# Side-chain requirements of a nanobody designed against a DNA methyltransferase

A tryptophan set among the arginines and glutamates of a helix is the most distinctive residue of the site considered here, on a DNA methyltransferase from Cellvibrionaceae. Its indole ring offers both a broad nonpolar face and a hydrogen-bond donor.

The target sequence, which may be a single domain of the protein, is: MTLPSSLAPFSQRVITLLQSVPYGRVATYGAIAAAAGSPRAARQVVRLLHACSDKYQLPWHRIVNRDGEIVLSDEASRWRQARLLEAEGVSVDARGRVDLPRFGWQPPG

The starting nanobody (VHH) sequence is: QLQLVESGGGLVQAGGSMRLSCAASRNIIDYFFGWHRQAPGKQRELVAKINGDKTSYADSVKGRFTISRDNTKNTVYLQMNSLKVEDTAVYYCAAFDVKTGGDYWGQGTQVTVSS

Modelled complex:
Amino acid sequence: MTLPSSLAPFSQRVITLLQSVPYGRVATYGAIAAAAGSPRAARQVVRLLHACSDKYQLPWHRIVNRDGEIVLSDEASRWRQARLLEAEGVSVDARGRVDLPRFGWQPPG
Amino acid sequence: QLQLVESGGGLVQAGGSMRLSCAASRNIIDYFFGWHRQAPGKQRELVAKINGDKTSYADSVKGRFTISRDNTKNTVYLQMNSLKVEDTAVYYCAAFDVKTGGDYWGQGTQVTVSS
């Protein structure tokens, strides 16, 4: 998938990094932001996921907060993210937490 | 398209037992299942899940509730023992298709625990 040249350089790096998160692994919003060059820009990663996941077929389910938690606002969305992760072999506990030492993936950069 | 129908709810006294059933309209081998509940004035919460043979429970029901599946009957169960008034809720069956990523929800069944 080719990213449009009008997309900001940070956004292009975030999308590329998100597309790189391996099957069966998770990354944090903050780690993606830092690897894209702006360690304080986790909210921009969240916004890009909301705006662009369908368009660029991003593995949004592989992104969790810094505590390994699924943080989507509604129960059906949290259920879906957890099931997508579990289908990839990633354990998710009853509170919606992933073991980052075991399943975490650190983006390059 | 998977259809889920919950049954087995009703009125029960505290300390009692009840078994909920979730009948599926087709073979369930490629699905993960969960039971959720929504108490009056509260958000819906996951109570139990079964992914193949692996089960997991919310802390509030651990040791009292058991989720199970019978693939020959295309049915998932929730056995609820030592019921408490705070278990009063509408209970929902949910299924996740591991091959397609689709979600399916039942209509819910009311469980009322009286003191």

The tryptophan, W79, lies in a helical stretch from E75 to A87, and the site extends onto a loop that includes V92 to R95. Numbering runs sequentially along each chain and follows no antibody scheme. All structures and binding effects described here are predicted by computation, and none has been measured. Each step makes a substitution in the binder and compares the result with the parent sequence, meaning the best design up to that point.

## 1. S56L

S56 lies in CDR2, and its contacts are unknown because the starting design cannot be placed reliably on the target. If S56L is applied, binding is predicted to go down. The variant has no reliable placement either, so no contact explains the loss, and serine stays.

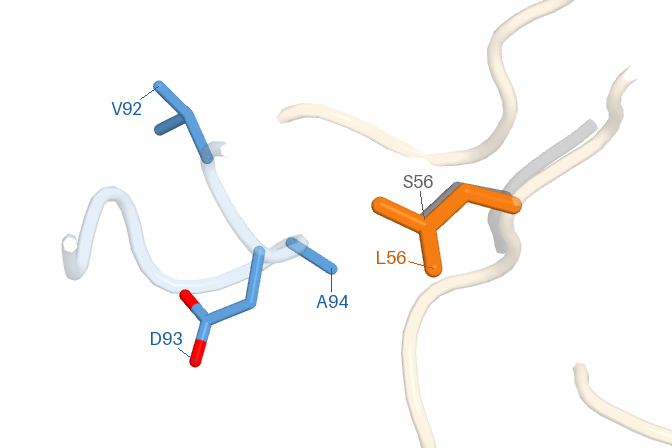
S56L is shown with target V92, D93 and A94, with the old side chain in gray, the new one in orange and target residues in blue. The close-ups each come from a single predicted structure, whose polar contacts are dashed; the description keeps to bonds found in a majority of the models.

## 2. F32I

F32, in CDR1, likewise has no assignable contacts. Carrying F32I, the modelled complex appears more stable than that of the parent sequence. The binder now adopts a credible pose, with I32 against target R83. A compact branched side chain may fit the arginine's aliphatic stem better than a phenyl ring does. F32I is carried forward.

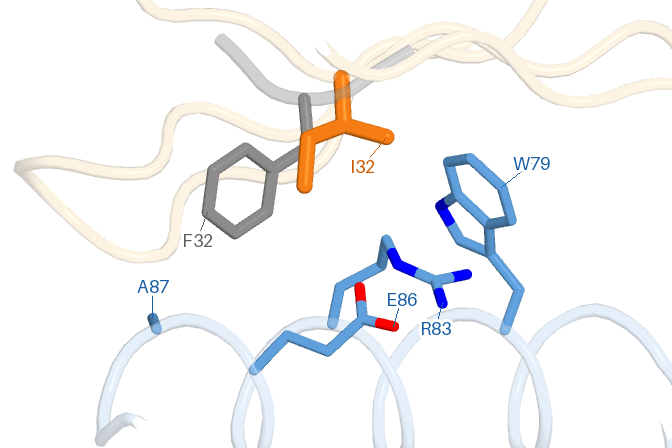
F32I is shown with target W79, R83, E86 and A87.

## 3. A58I

A58, in CDR2, makes no lasting contact with the target. A58I appears to have no effect on predicted binding. The isoleucine grazes target A94, while binder K49 loses its packing on target W79. These changes may offset each other, and alanine is retained.

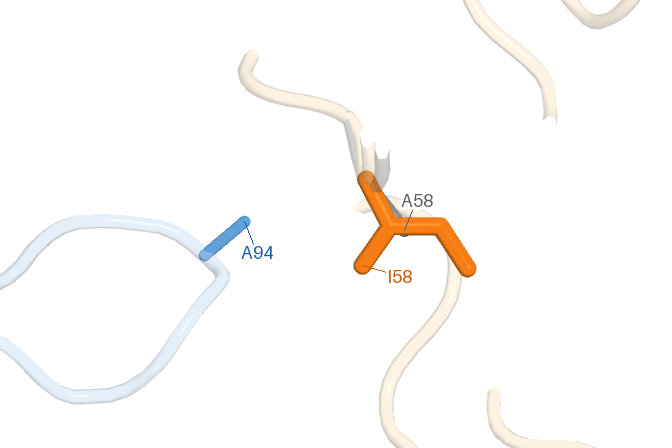
A58I is shown with target A94, the old binder laid onto the new pose.

## 4. G34Y

G34, in CDR1, only brushes target W79. With G34Y applied, binding is expected to fall. The variant has no dependable pose, plausibly because a tyrosine ring needs space that the target tryptophan occupies. Glycine stays.

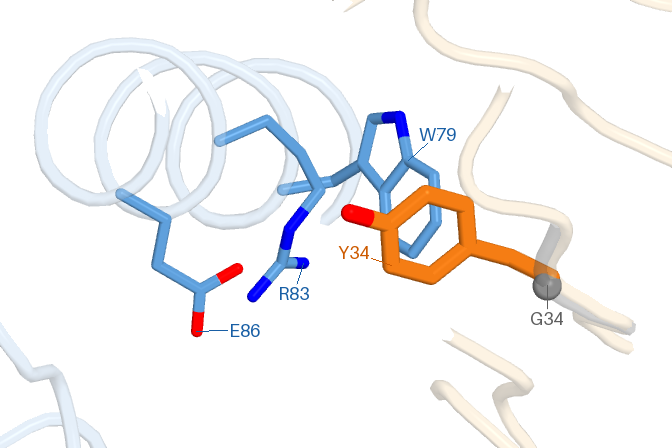
G34Y is shown with target W79, R83 and E86, the variant laid onto the earlier design's pose.

## 5. K49W

K49, in CDR2, lies against target W79 and R83 and forms a salt bridge with target E86, although its charge sits close to that of R83. Carrying K49W, the computed complex appears less stable than that of the parent sequence, and its arrangement becomes uncertain. Relief of the repulsion probably does not repay the lost salt bridge and added bulk. Lysine is kept.

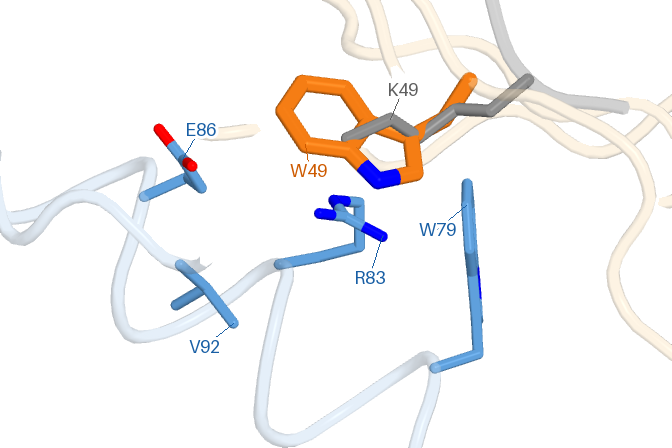
K49W is shown with target W79, R83, E86 and V92.

## 6. V98L

V98, in CDR3, makes glancing contact with target A87. V98L appears to leave predicted binding unchanged. Leucine, though longer, meets A87 just as lightly, and the substitution is not adopted at this step.

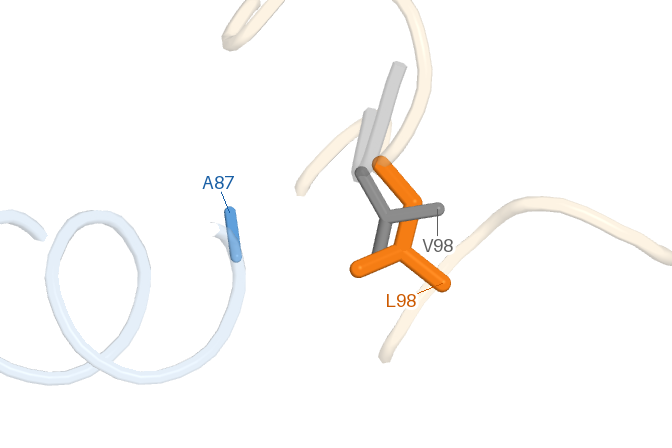
V98L is shown with target A87.

## 7. G102E

G102, in CDR3, just reaches target R80. If G102E is applied, binding is predicted to stay flat. A glutamate could in principle pair with the arginine, but the contact remains marginal and no salt bridge forms. Binder D103 gains packing on target W79 without evident benefit, and glycine is retained.

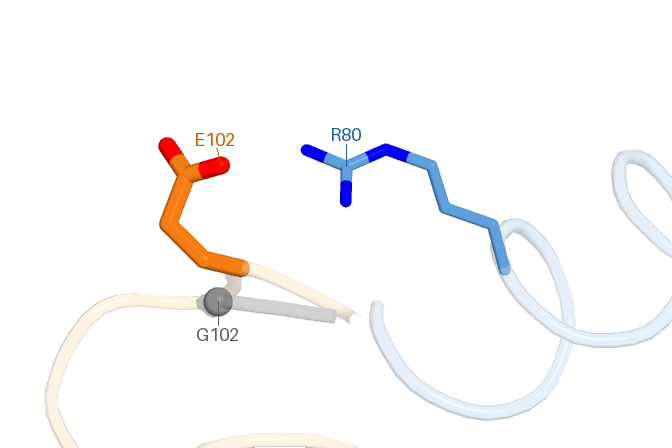
G102E is shown with target R80.

## 8. D103F

D103, in CDR3, lightly touches target W79 and R80. Carrying D103F, the modelled complex appears far less stable than that of the parent sequence. No reliable pose remains. The phenyl ring may crowd the helix, and it removes a negative charge from beside R80. The substitution is dropped.

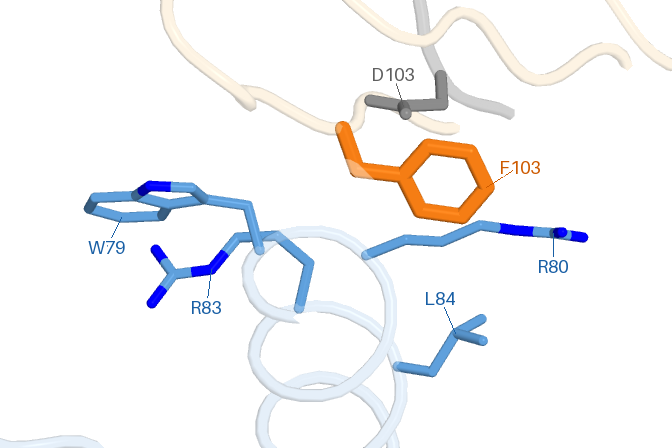
D103F is shown with target W79, R80, R83 and L84.

## 9. F33M

F33, in CDR1, has only faint contact with target W79. F33M appears to impair predicted binding severely, leaving the binder without a settled position. So slight a contact does not explain the loss, although the ring may support the nanobody's own fold. Phenylalanine stays.

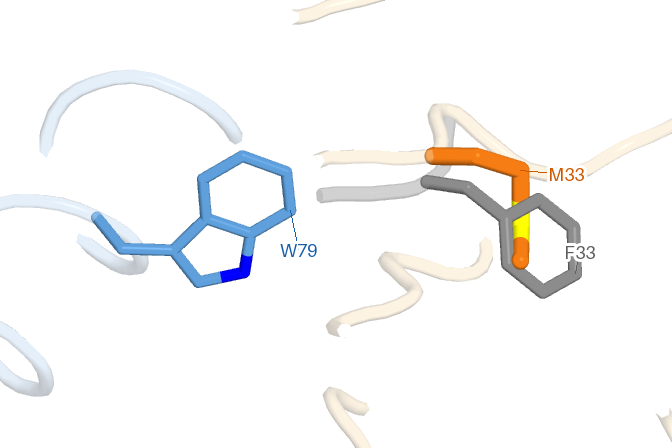
F33M is shown with target W79.

## 10. K49G

K49G removes the CDR2 side chain that rests on target W79 and R83 and pairs with target E86. With this substitution, binding is expected to drop sharply. The variant cannot be placed with confidence, and lysine is kept. Since both tryptophan and glycine do worse, the position probably needs the lysine's combination of a slender stem and a positive tip.

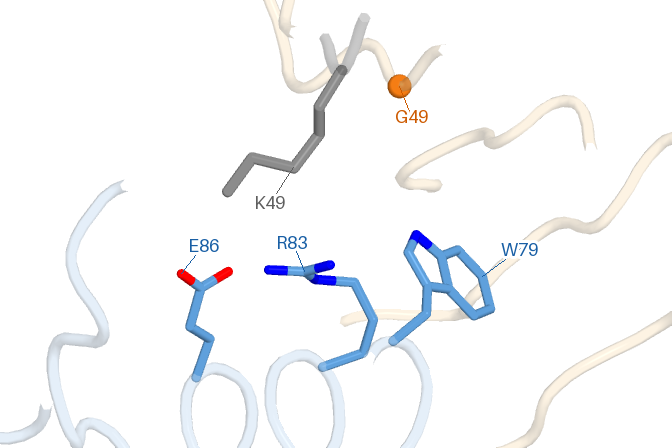
K49G is shown with target W79, R83 and E86.

## 11. F96W

F96, in CDR3, sits against R83, L84 and A87 of the target helix. Carrying F96W, the computed complex appears much less stable than that of the parent sequence. Its geometry is no longer well defined, which suggests that the larger indole does not fit the surface that accepts a phenyl ring. F96 is retained.

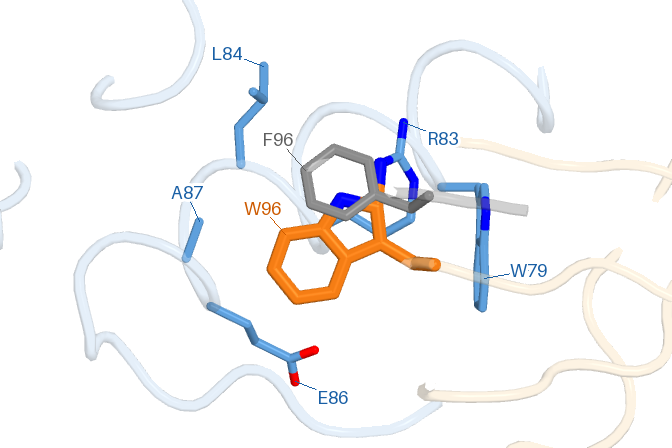
F96W is shown with target W79, R83, L84, E86 and A87.

## 12. D103G

D103G removes the CDR3 aspartate that skims target W79 and R80. It appears to weaken predicted binding greatly, and no trustworthy pose is found. Crowding cannot explain a loss with glycine, so the missing carboxylate is the likelier cause shared with D103F. Aspartate stays.

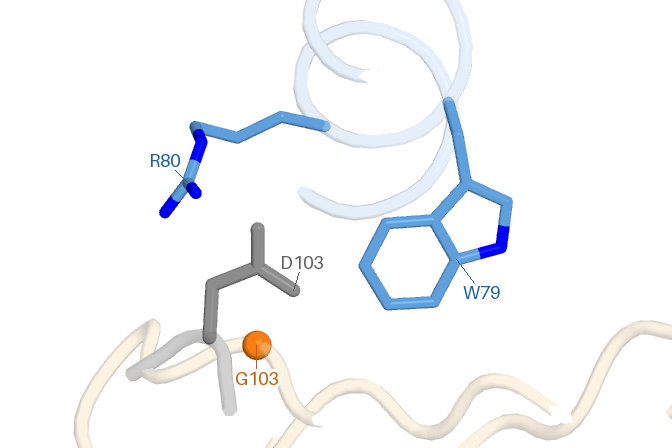
D103G is shown with target W79 and R80.

## 13. A94L

Binder A94, at the start of CDR3, presses its methyl group against target W79. If A94L is applied, binding is predicted to go down steeply. The variant lacks a credible pose, perhaps because leucine fills the space that receives the indole. Alanine is kept.

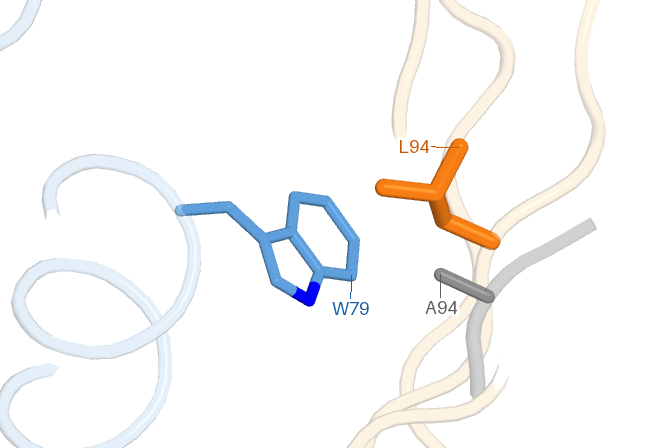
Binder A94L is shown with target W79.

## 14. A94Y

A94Y puts an aromatic ring in place of the same binder methyl group that meets target W79. Carrying it, the modelled complex appears far less stable than that of the parent sequence. No dependable arrangement emerges, and alanine again stays. Aliphatic and aromatic replacements both fare badly, which points to size as the constraint.

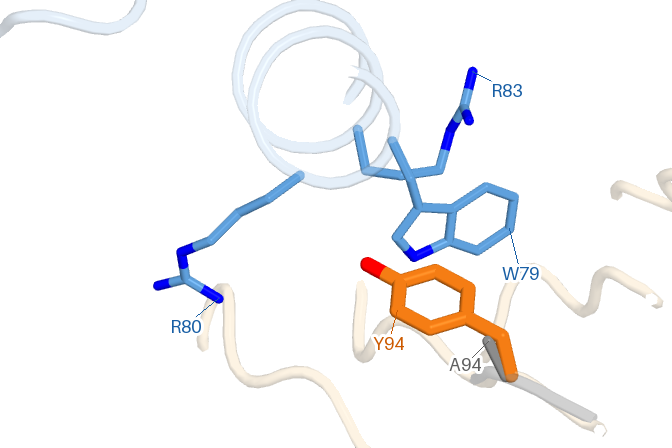
Binder A94Y is shown with target W79, R80 and R83, the variant laid onto the earlier design's pose.

## 15. S56L

In the parent sequence, which now carries F32I, S56 of CDR2 has no persistent target contact. S56L appears to improve predicted binding. The leucine rests on D93 and A94 of the target loop, and binder N51 gains a hydrogen bond to target E86. The contrast with step 1 suggests that leucine helps only once the binder is seated with this loop within reach. The parent sequence becomes F32I/S56L.

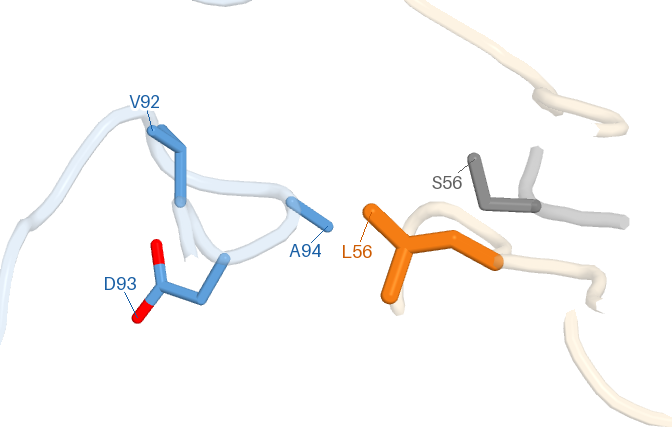
S56L is shown with target V92, D93 and A94.

## 16. F96M

F96 of CDR3 now contacts target W79, R83 and L84. With F96M applied, binding is expected to fall greatly. The pose becomes unreliable, and phenylalanine is kept. Neither flexible methionine nor larger tryptophan replaces it, so the ring's shape probably matters beyond its hydrophobicity.

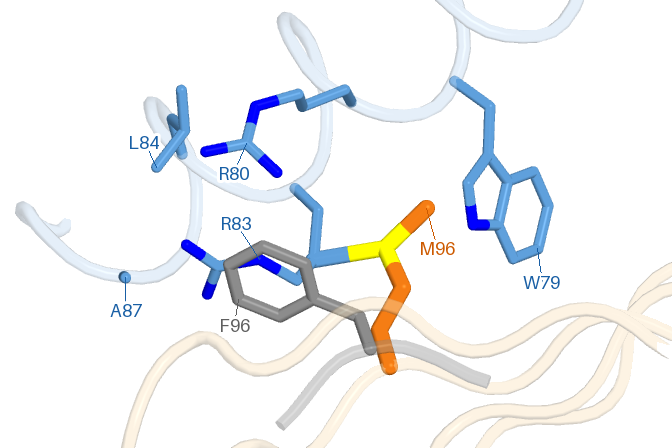
F96M is shown with target W79, R80, R83, L84 and A87.

## 17. K54R

K54, in CDR2, does not consistently touch the target. Carrying K54R, the computed complex appears much less stable than that of the parent sequence and has no well-defined arrangement. The charge is conserved, and the contacts offer no explanation. Lysine stays.

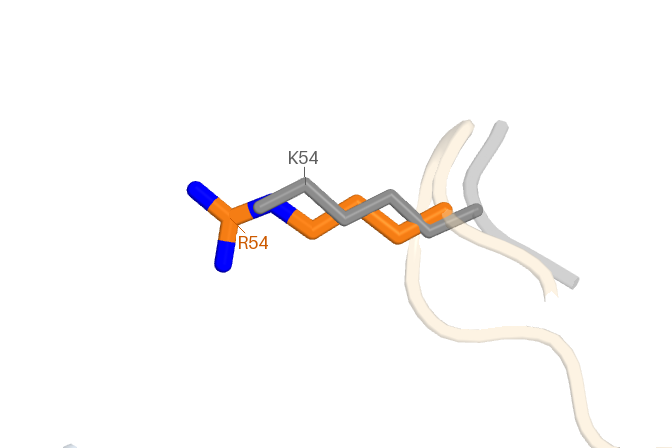
K54R is shown with no target residue close enough to be drawn.

## 18. V98L

In the F32I/S56L background, V98 of CDR3 makes no sustained contact with the target. V98L appears to strengthen predicted binding. Leucine makes no sustained contact either, so the gain, absent in step 6, has no direct explanation at the interface. An effect on the conformation of CDR3 is possible. The parent sequence becomes F32I/S56L/V98L.

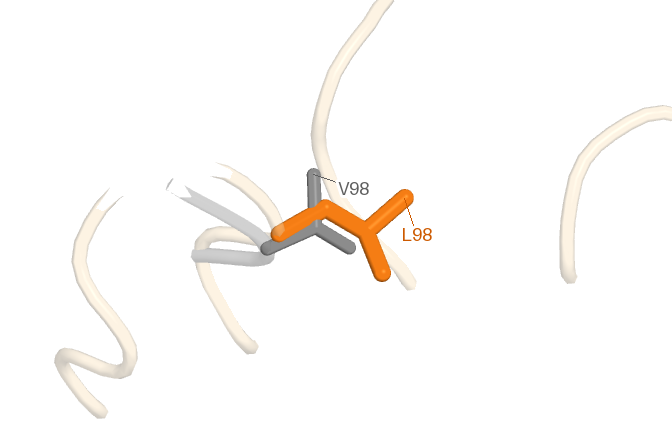
V98L is shown with no target residue near enough to be drawn.

## 19. G101Y

G101, in CDR3, forms a backbone hydrogen bond with target R80. If G101Y is applied, binding is predicted to go up. Tyrosine preserves that bond and also lies against target L84 and A87. The gain probably comes from covering this nonpolar patch without giving up the polar contact. G101Y is carried forward.

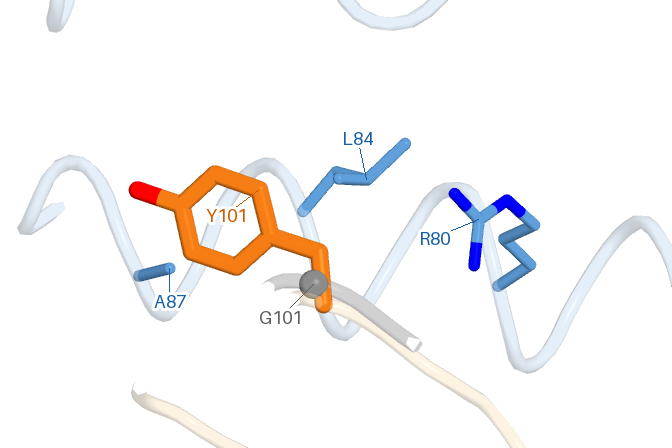
G101Y is shown with target R80, L84 and A87.

## The resulting design

The best design of the series is F32I/S56L/V98L/G101Y. It is predicted to bind far better than the starting sequence, and its interface is modelled with moderate confidence.

Its sequence is: QLQLVESGGGLVQAGGSMRLSCAASRNIIDYIFGWHRQAPGKQRELVAKINGDKTLYADSVKGRFTISRDNTKNTVYLQMNSLKVEDTAVYYCAAFDLKTYGDYWGQGTQVTVSS

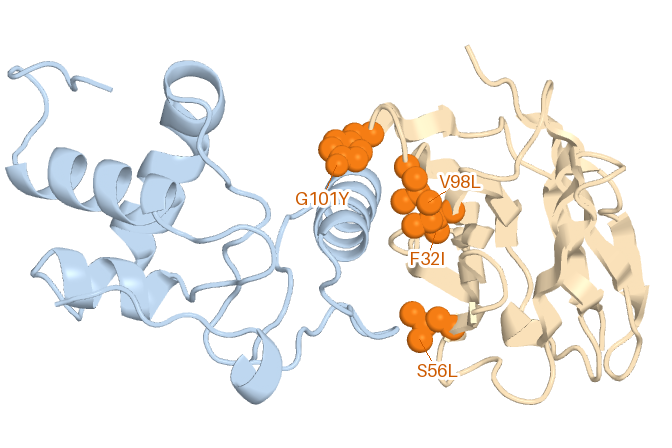
The whole final complex is shown with the target in pale blue, the binder in pale orange and the side chains that differ from the start as orange spheres.

## What the target asks of a binder

The predictions favor a binder that surrounds target W79 while leaving room for its ring. In the final model, binder K49, A94 and F96 enclose it together with the framework residues H36, L46 and W105. Small residues are preferred nearby, namely glycine at binder position 34 and alanine at 94.

Along the rest of the helix, the favored side chains are largely nonpolar and of particular shapes. Isoleucine at 32 meets target R83 and E86, phenylalanine at 96 covers target R83 and L84, and tyrosine at 101 covers target L84 and A87. Leucine at 56 reaches the target loop, and leucine at 98 contacts target A87 in the final model, but both depend on context: S56L helps only after F32I, and V98L only after S56L.

Polar groups complement the target's charges. Binder K49 forms a salt bridge with target E86, which also accepts a hydrogen bond from binder N51. Binder D103 pairs with target R80 and hydrogen-bonds to target W79. Framework H36, R44 and L46 engage target E75, and framework D59 pairs with target R95, although no step tests these framework positions.

The predictions disfavor added bulk at binder positions 34 and 94, loss of the charged side chains at 49 and 103, and a larger or more flexible residue at 96. They also favor keeping binder F33 and K54, where even conservative substitutions are costly despite little or no contact with the target.